# Mutating a minibinder against a YhcN/YlaJ family sporulation lipoprotein

The target is a YhcN/YlaJ family sporulation lipoprotein from Bacillaceae, or possibly one domain of it.

Target sequence: MLKFKADRVEELDEVNGATVLVTDHKAYAAVDLKNGTEVNDDLKNKIEEKVKESDTSVGKVYVSEDPDFSTQMKDYADRIKAGEPAEGFFDEFSDAVRRVFPSA

Starting binder sequence: SLDNEAVIILINVYIHAEQLGDPRIAELAQQTGRSPSRREKIRRLRAFIPKLERHARRTGDEDFREAARDLRDVLRRMEAQ

Backbone model:
């Protein structure tokens, strides 16, 4: 499964929409939050719980409200659904993740 | 597809290796994931997986160990097609 519909994450009152991509025990969740909502530890924990409810294989969940990341994640999901080879977006996806979730 | 499953795992390995400052593993994961065909992907996976396994053993890193196991399973299935 390269994509979840994010139905569980969208159950949260704070969330207007989500795109969740599971990548072998890790999940990248791009969330669209209601106006005035801030991402804090409590909200991140709630989102993580919802992702793990939808896929029990997930160990780590990375959450971002970045609008550019959300747009990019939707694009990757559509391209996967269309049957596009994932090597074609390897660099784009890895760059997007590194921009939003910088390493130490 | 099996090709996409392999590429997605390789993206995870690349990101994890970059976060740890492991430039050799990161480079190999990227090169393997950029392979333009199934035949080339199989060839590069055959070379990469033992290196990733050795690195995982040396470092004790669970993420690399899990990725190597999953890549070996995907490779086995790719070769069976």
């Amino acid at each position: 499964m390269l994509k979840f519909k994010a139905d569980r994450v969208e159950e949260l009152d704070e969330v207007n929409g989500a795109t969740v991509l599971v990548t072998d025990h890790k999940a990248y969740a791009a969330v669209d939050l209601k106006n005035g909502t801030e991402v804090n530890d409590d909200l991140k924990n709630k989102i993580e719980e919802k992702v793990k409810e939808s896929d029990t294989s997930v160990g780590k969940v990375y959450v971002s409200e970045d609008p550019d990341f959300s747009t990019q994640m939707k694009d990757y999901a559509d391209r996967i659904k269309a049957g596009e080879p994932a090597e074609g977006f390897f660099d784009e996806f890895s760059d997007a993740v590194r921009r939003v979730f910088p390493s130490a | 597809s099996l090709d996409n499953e392999a590429v997605i795992i390789l993206i995870n390995v690349y990101i994890h290796a970059e976060q740890l400052g492991d430039p050799r593993i990161a480079e190999l994961a990227q090169q393997t994931g950029r392979s333009p065909s199934r035949r080339e992907k199989i060839r590069r996976l055959r070379a990469f997986i033992p290196k990733l396994e050795r690195h995982a053993r040396r470092t004790g890193d669970e993420d690399f160990r899990e990725a190597a196991r999953d890549l070996r399973d995907v490779l086995r299935r790719m070769e069976a097609q």

Every structure and outcome here is computed rather than measured, so statements about binding are predictions.

1. The opening mutation is G33→Y, in the binder's second helix, where the glycine only grazes target E87 and F90. Predicted affinity is lower, and the starting design remains the incumbent. The variant cannot be placed reliably on the target, perhaps because an aromatic ring does not fit where there was no side chain.

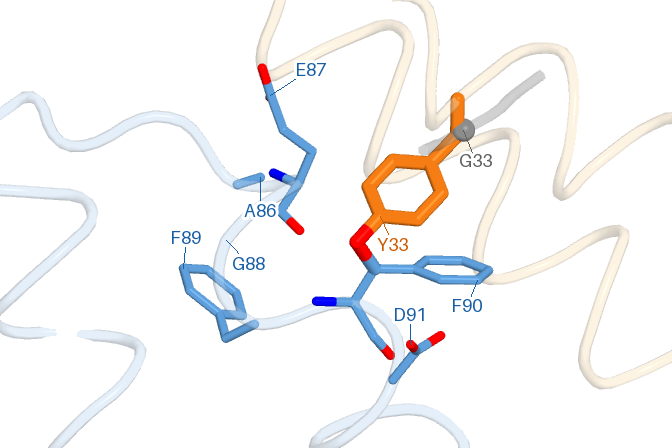
G33→Y is shown near target E87, F90 and D91, with the old residue in gray, the new one in orange and target residues in blue. Throughout, dashed lines are the polar contacts of just the one model drawn; the discussion ignores those that don't recur across predictions.

2. Binder Q19, in the first helix, rests against target S103. With Q19→S, the modelled interface is about as good as before, and the incumbent stays. Serine keeps that contact and adds a hydrogen bond to the backbone of target A104. A bond to the probably flexible end of a chain may be worth little.

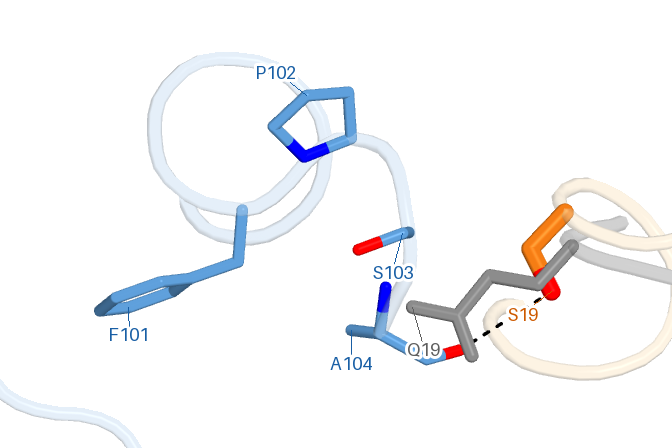
Q19→S is shown beside target P102, S103 and A104.

3. Q30→R alters a second-helix glutamine that lies against target F90 and hydrogen-bonds to target D91. The mutation is expected to help, and this design becomes the incumbent. Arginine retains the ring contact and forms a salt bridge with D91, while binder R34 also settles against F90. The likely advantage is a side chain whose long stem covers a hydrophobic surface and whose positive tip meets the adjacent acid.

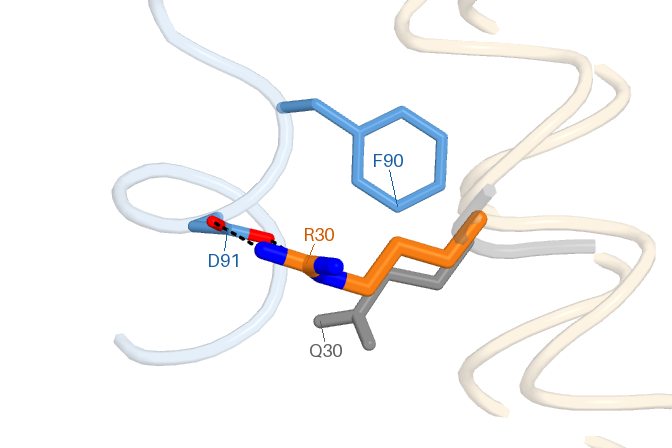
Q30→R is shown with target F90 and D91.

4. In the first helix, binder I8 contacts target L2 and T23. The modelled interface improves with I8→L, which is carried forward alongside R30. Leucine keeps the L2 contact, but its contact with T23 fades, as does a hydrogen bond from binder N12 to T23. The contacts do not explain the gain; leucine may simply suit the helix better than the β-branched isoleucine.

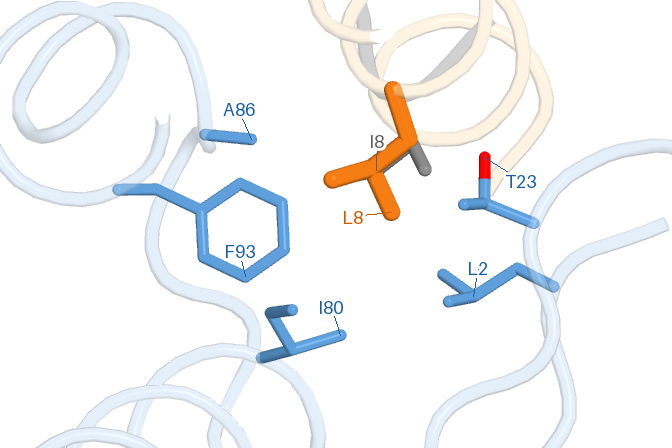
I8→L is shown among target L2, T23, I80, A86 and F93.

5. This round tests A67→S in the fourth helix, where the alanine just brushes target D24. Predicted affinity is essentially unchanged, so the mutation is left behind. Serine lies only loosely against target D24 and H25. Binder D63 replaces D70 as the hydrogen-bond partner of H25, and binder N12 regains its bond to target T23, to no apparent net effect.

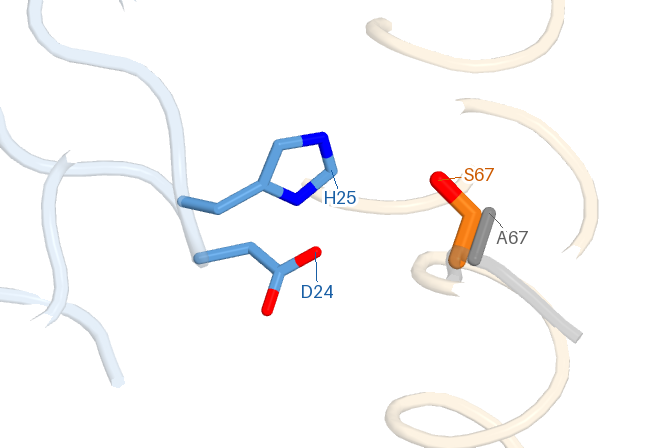
A67→S is shown next to target D24 and H25.

6. L8→Y replaces the binder leucine that touches target L2. It is expected neither to help nor to hurt, and leucine stays. The ring reaches target M1, T23 and A86 instead, while binder N4 loses its hydrogen bond to the backbone of target E84. The site seems to accept a large aromatic group, with gains and losses roughly balancing.

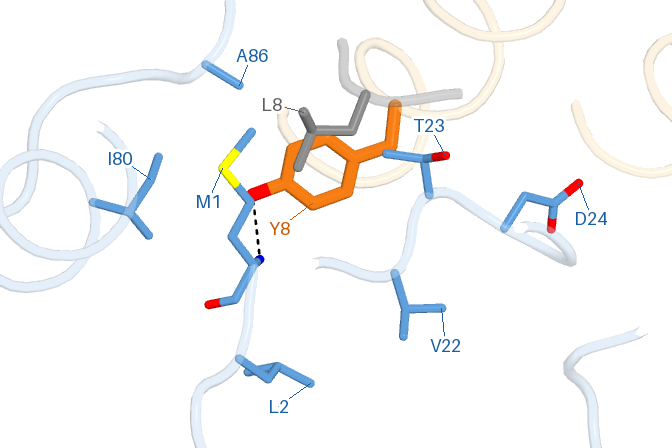
L8→Y is shown among target M1, L2, T23 and A86.

7. Binder L10, in the first helix, makes only glancing contact with target F90. After L10→E, predicted affinity is much lower, and the mutation is dropped. Glutamate is just as peripheral, but binder I15 and E18 no longer lie against target R98, and binder R34 leaves F90. The leucine may support the binder's own helical packing, a role poorly served by a charged group.

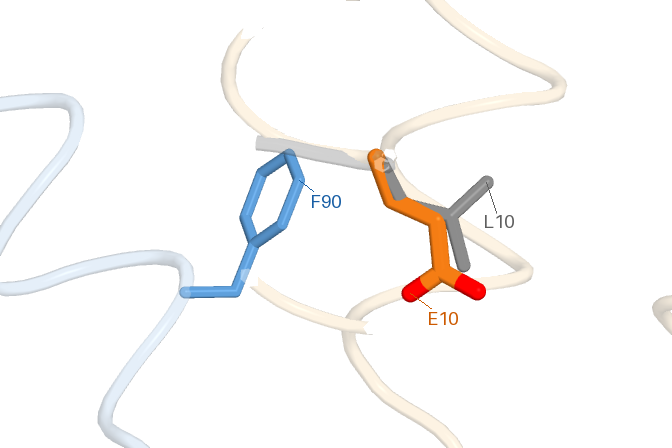
L10→E is shown near target F90.

8. L8→T puts a small polar residue in place of the leucine facing target L2. The modelled interface deteriorates, and the incumbent holds. Threonine touches target L2 and T23, but binder N4 loses its bond to target E84, and binder I11 parts from target S94. Tyrosine caused those same losses without penalty, so threonine's smaller hydrophobic surface and weaker helix preference are likelier causes.

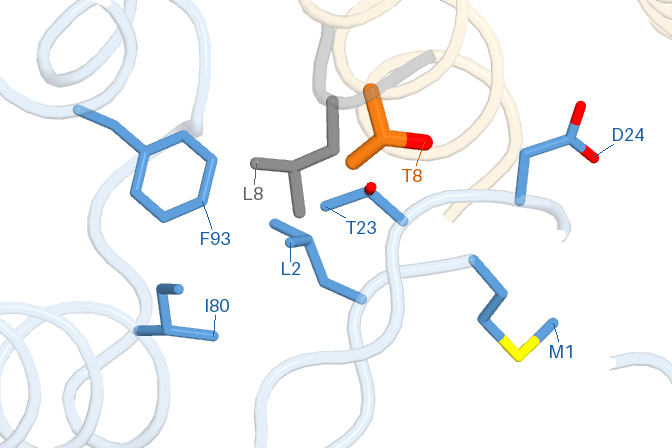
L8→T is shown with target L2, T23, I80 and F93.

9. The first-helix residue E18 lies along target R98 and forms a salt bridge with it. E18→Y leaves predicted affinity about level and is not adopted. Tyrosine also lies along R98 and hydrogen-bonds to it, which suggests that a polar aromatic group can substitute for the charge pair.

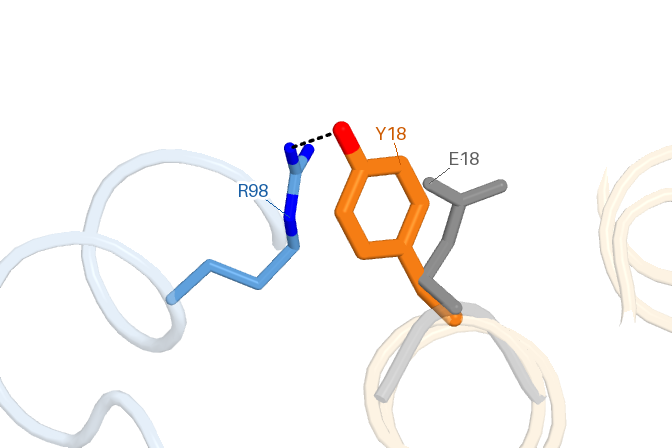
E18→Y is shown beside target R98.

10. I11→L changes a first-helix residue nestled against target F90, F93 and S94. The modelled interface neither improves nor deteriorates, so isoleucine is retained. Leucine touches the same residues, and this aromatic patch appears to accept either aliphatic shape.

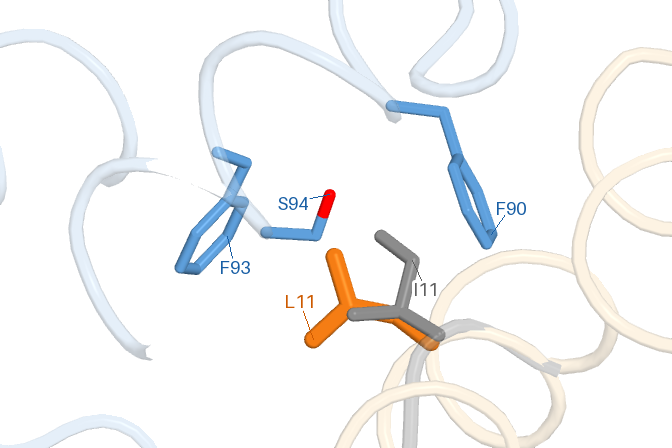
I11→L is shown against target F90, F93 and S94.

11. In the third helix, binder K41 forms a salt bridge with target E87. K41→I is expected to hurt badly and is discarded. No dependable binding arrangement emerges, so the new contacts are unknown. Isoleucine cannot pair with a carboxylate, and losing that pairing plausibly contributes.

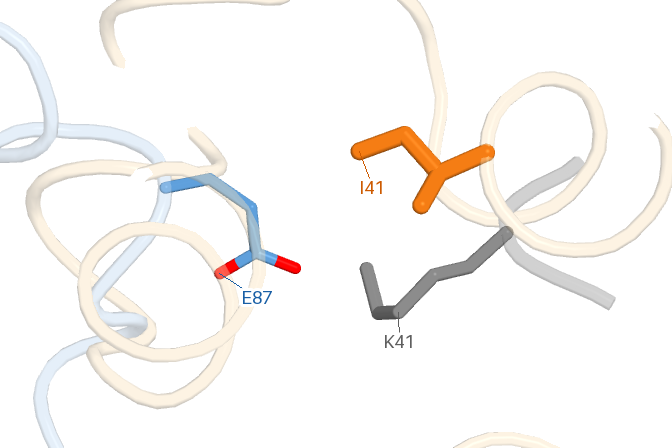
K41→I is shown near target E87, with the variant overlaid on the earlier design's pose.

12. Next comes R77→I, at a fourth-helix position with no consistent target contact. Predicted affinity hardly moves, and the incumbent is kept. Isoleucine finds no lasting partner either, so its hydrophobic surface probably has nothing on the target to cover.

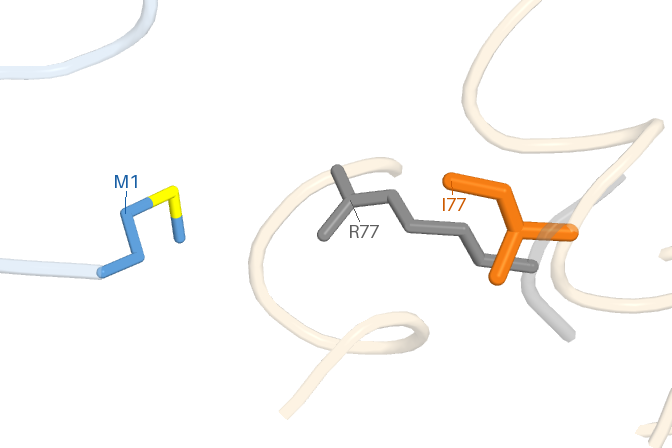
R77→I is shown with target M1.

13. L8→R exchanges the leucine beside target L2 for a long, charged residue. The modelled interface deteriorates sharply, and leucine remains. Arginine leaves L2, lies against target T23 and hydrogen-bonds to its backbone, while binder N12 switches from that backbone to the backbone of target D24. The new bond probably cannot repay the cost of a charge in largely nonpolar surroundings and the displacement of N12.

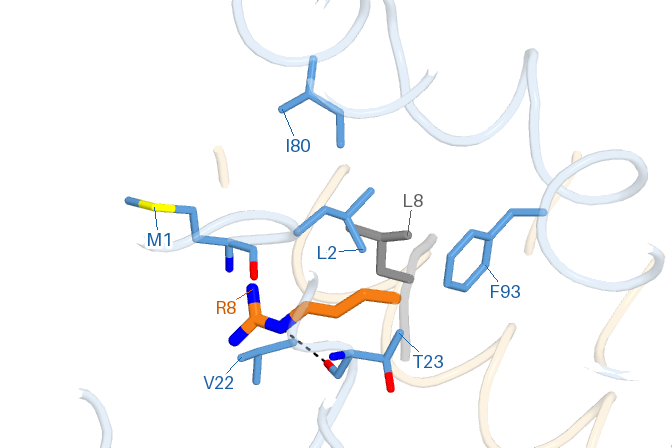
L8→R is shown among target L2, V22, T23, I80 and F93.

14. With I11→Y, an aromatic residue replaces the isoleucine that meets target F90, F93 and S94. Predicted affinity is far lower, so the mutation is set aside. Tyrosine touches target L2, F90 and F93 and hydrogen-bonds to S94, but the whole binder shifts. Binder I9 leaves target D24, and binder N12 loses its bonds to the T23 backbone and Y28 of the target. Since leucine is tolerated here, the ring is probably too bulky.

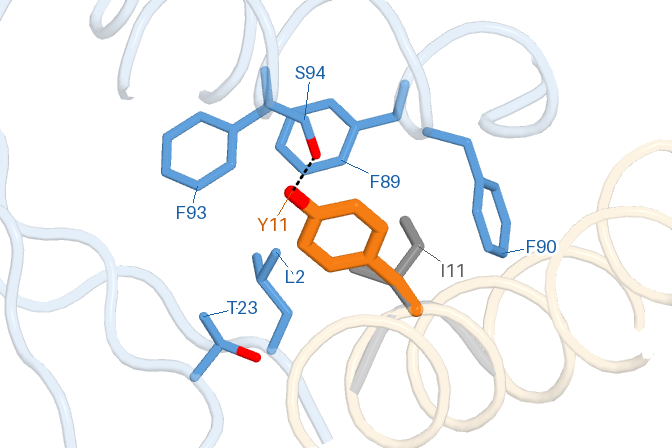
I11→Y is shown with target L2, F90, F93 and S94, with the old binder overlaid on the new pose.

15. Binder D3, at the start of the first helix, sits close to the like charge of target E87. D3→H is expected to hurt, and the incumbent stands. Histidine makes no persistent target contact, and binder N4 loses its bond to the backbone of target E84. Relieving the repulsion is apparently not enough, perhaps because aspartate stabilizes the helix's amino end.

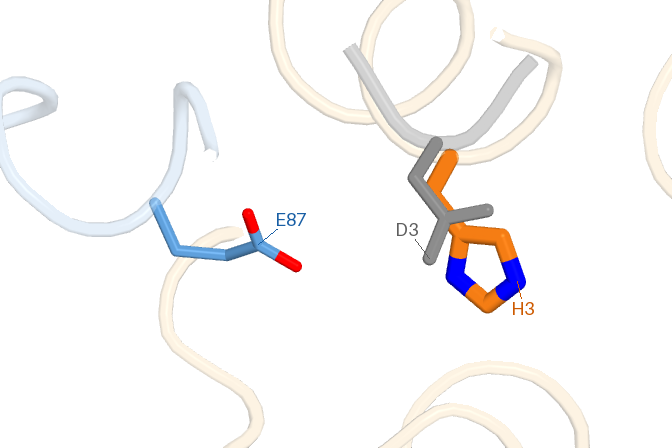
D3→H is shown near target E87.

16. K41→P replaces the third-helix lysine paired with target E87. Predicted affinity is lower, and lysine is kept. Proline scarcely reaches E87, though binder E5 gains a hydrogen bond to the backbone of target M1. The missing salt bridge is a likely cost for both proline and isoleucine, but the contacts do not show why proline fares less badly.

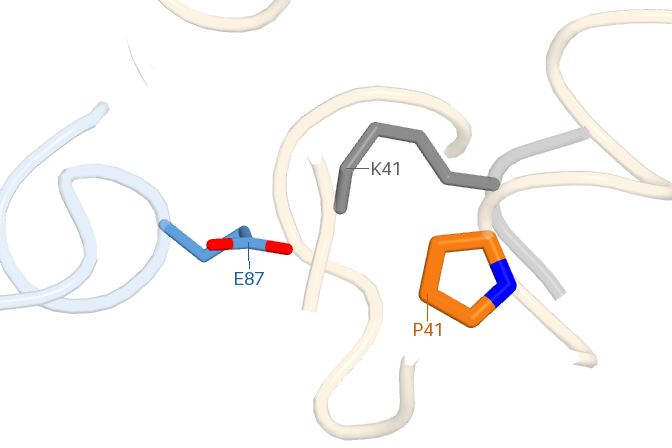
K41→P is shown beside target E87.

17. Binder E5, in the first helix, skims target M1 and L2. E5→S makes no appreciable difference to the modelled interface and is not carried forward. Serine is equally marginal, suggesting that this position contributes little directly.

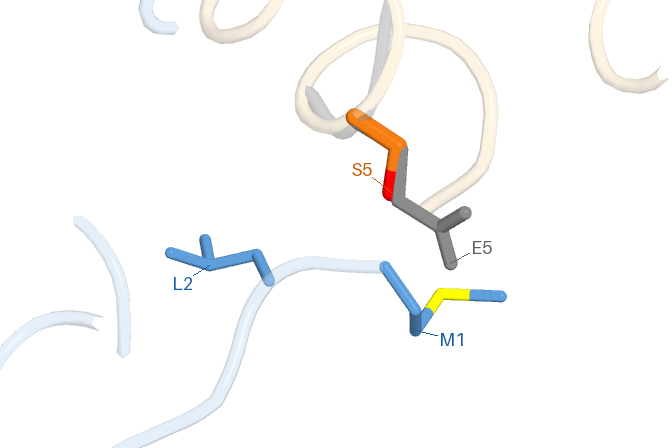
E5→S is shown near target M1 and L2.

18. In the fourth helix, E66→L alters a glutamate that leans on target H25. Predicted affinity is higher, and the variant becomes the incumbent. Leucine keeps that contact, binder D63 takes over the hydrogen bond to H25 from binder D70, and binder N12 regains its bond to target T23. Those bond changes also accompanied A67→S without benefit. The gain more likely comes from covering the histidine ring with a nonpolar group, or from removing negative charge near target D24.

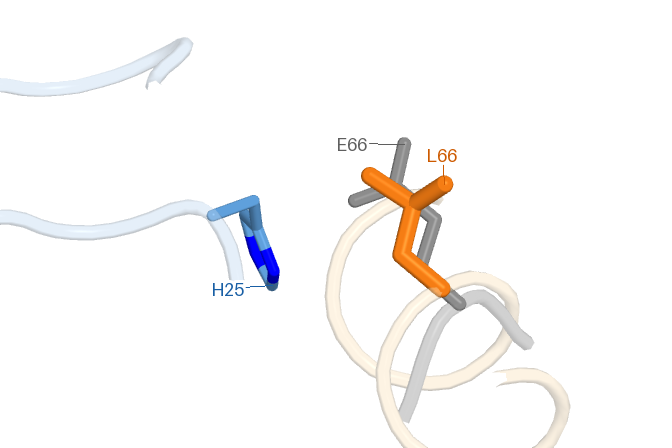
E66→L is shown against target H25.

19. L10→F enlarges the first-helix leucine at the fringe of target F90. The mutation is expected to hurt greatly and is not kept. Phenylalanine still only grazes F90, and binder N12 loses hydrogen bonds to target T23 and Y28. With both glutamate and phenylalanine unfavorable, leucine's size and nonpolar character may together hold the first helix in position.

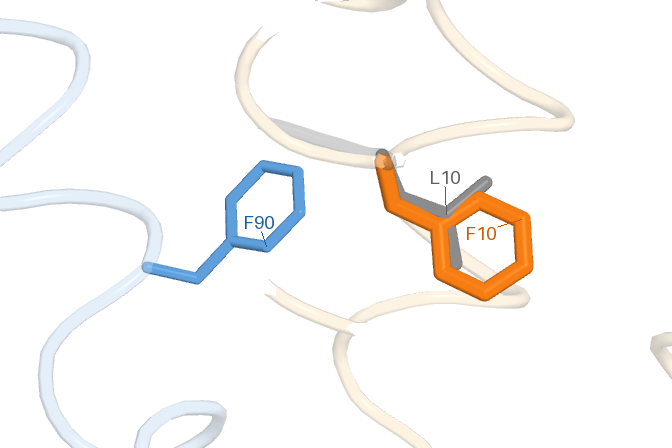
L10→F is shown near target F90.

The best design overall is that of round 18, carrying Q30→R, I8→L and E66→L. Its interface is modelled with confidence, and its predicted affinity is much higher than that of the starting design.

Final binder sequence: SLDNEAVLILINVYIHAEQLGDPRIAELARQTGRSPSRREKIRRLRAFIPKLERHARRTGDEDFRLAARDLRDVLRRMEAQ

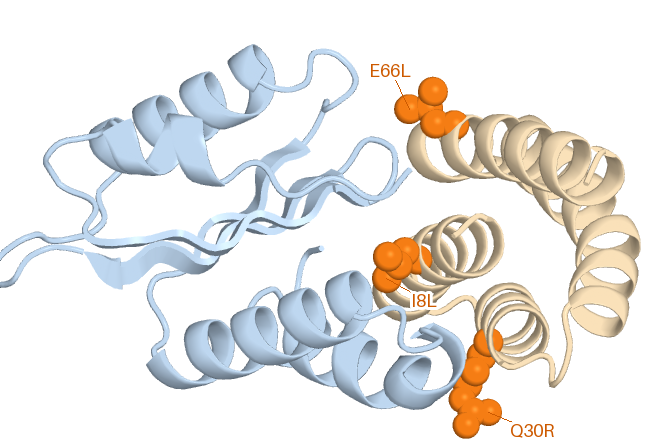
The final complex is shown with the target in pale blue, the binder in pale orange and the side chains that differ from the start as orange spheres.

Against this target, the predictions favor a first helix with well-fitted nonpolar side chains. Binder position 11 suits isoleucine or leucine against target F90 and F93, and position 8 suits leucine or tyrosine near target L2 and T23. Binder Y14 and I15 extend this surface toward target S94 and V97. Binder N4 and N12 supply hydrogen bonds to the target backbone, although their contribution is not tested directly.

Around that core, the predictions favor positive side chains facing the target's acids, with binder R30 and R34 at D91 and binder K41 at E87. Leucine at binder position 66 is preferred against target H25, and either glutamate or tyrosine at position 18 serves target R98. Binder D3, L10 and G33 are best preserved despite their sparse contacts. The changes predicted to be costly are tyrosine at 11 or 33, threonine or arginine at 8, glutamate or phenylalanine at 10, histidine at 3, and isoleucine or proline at 41.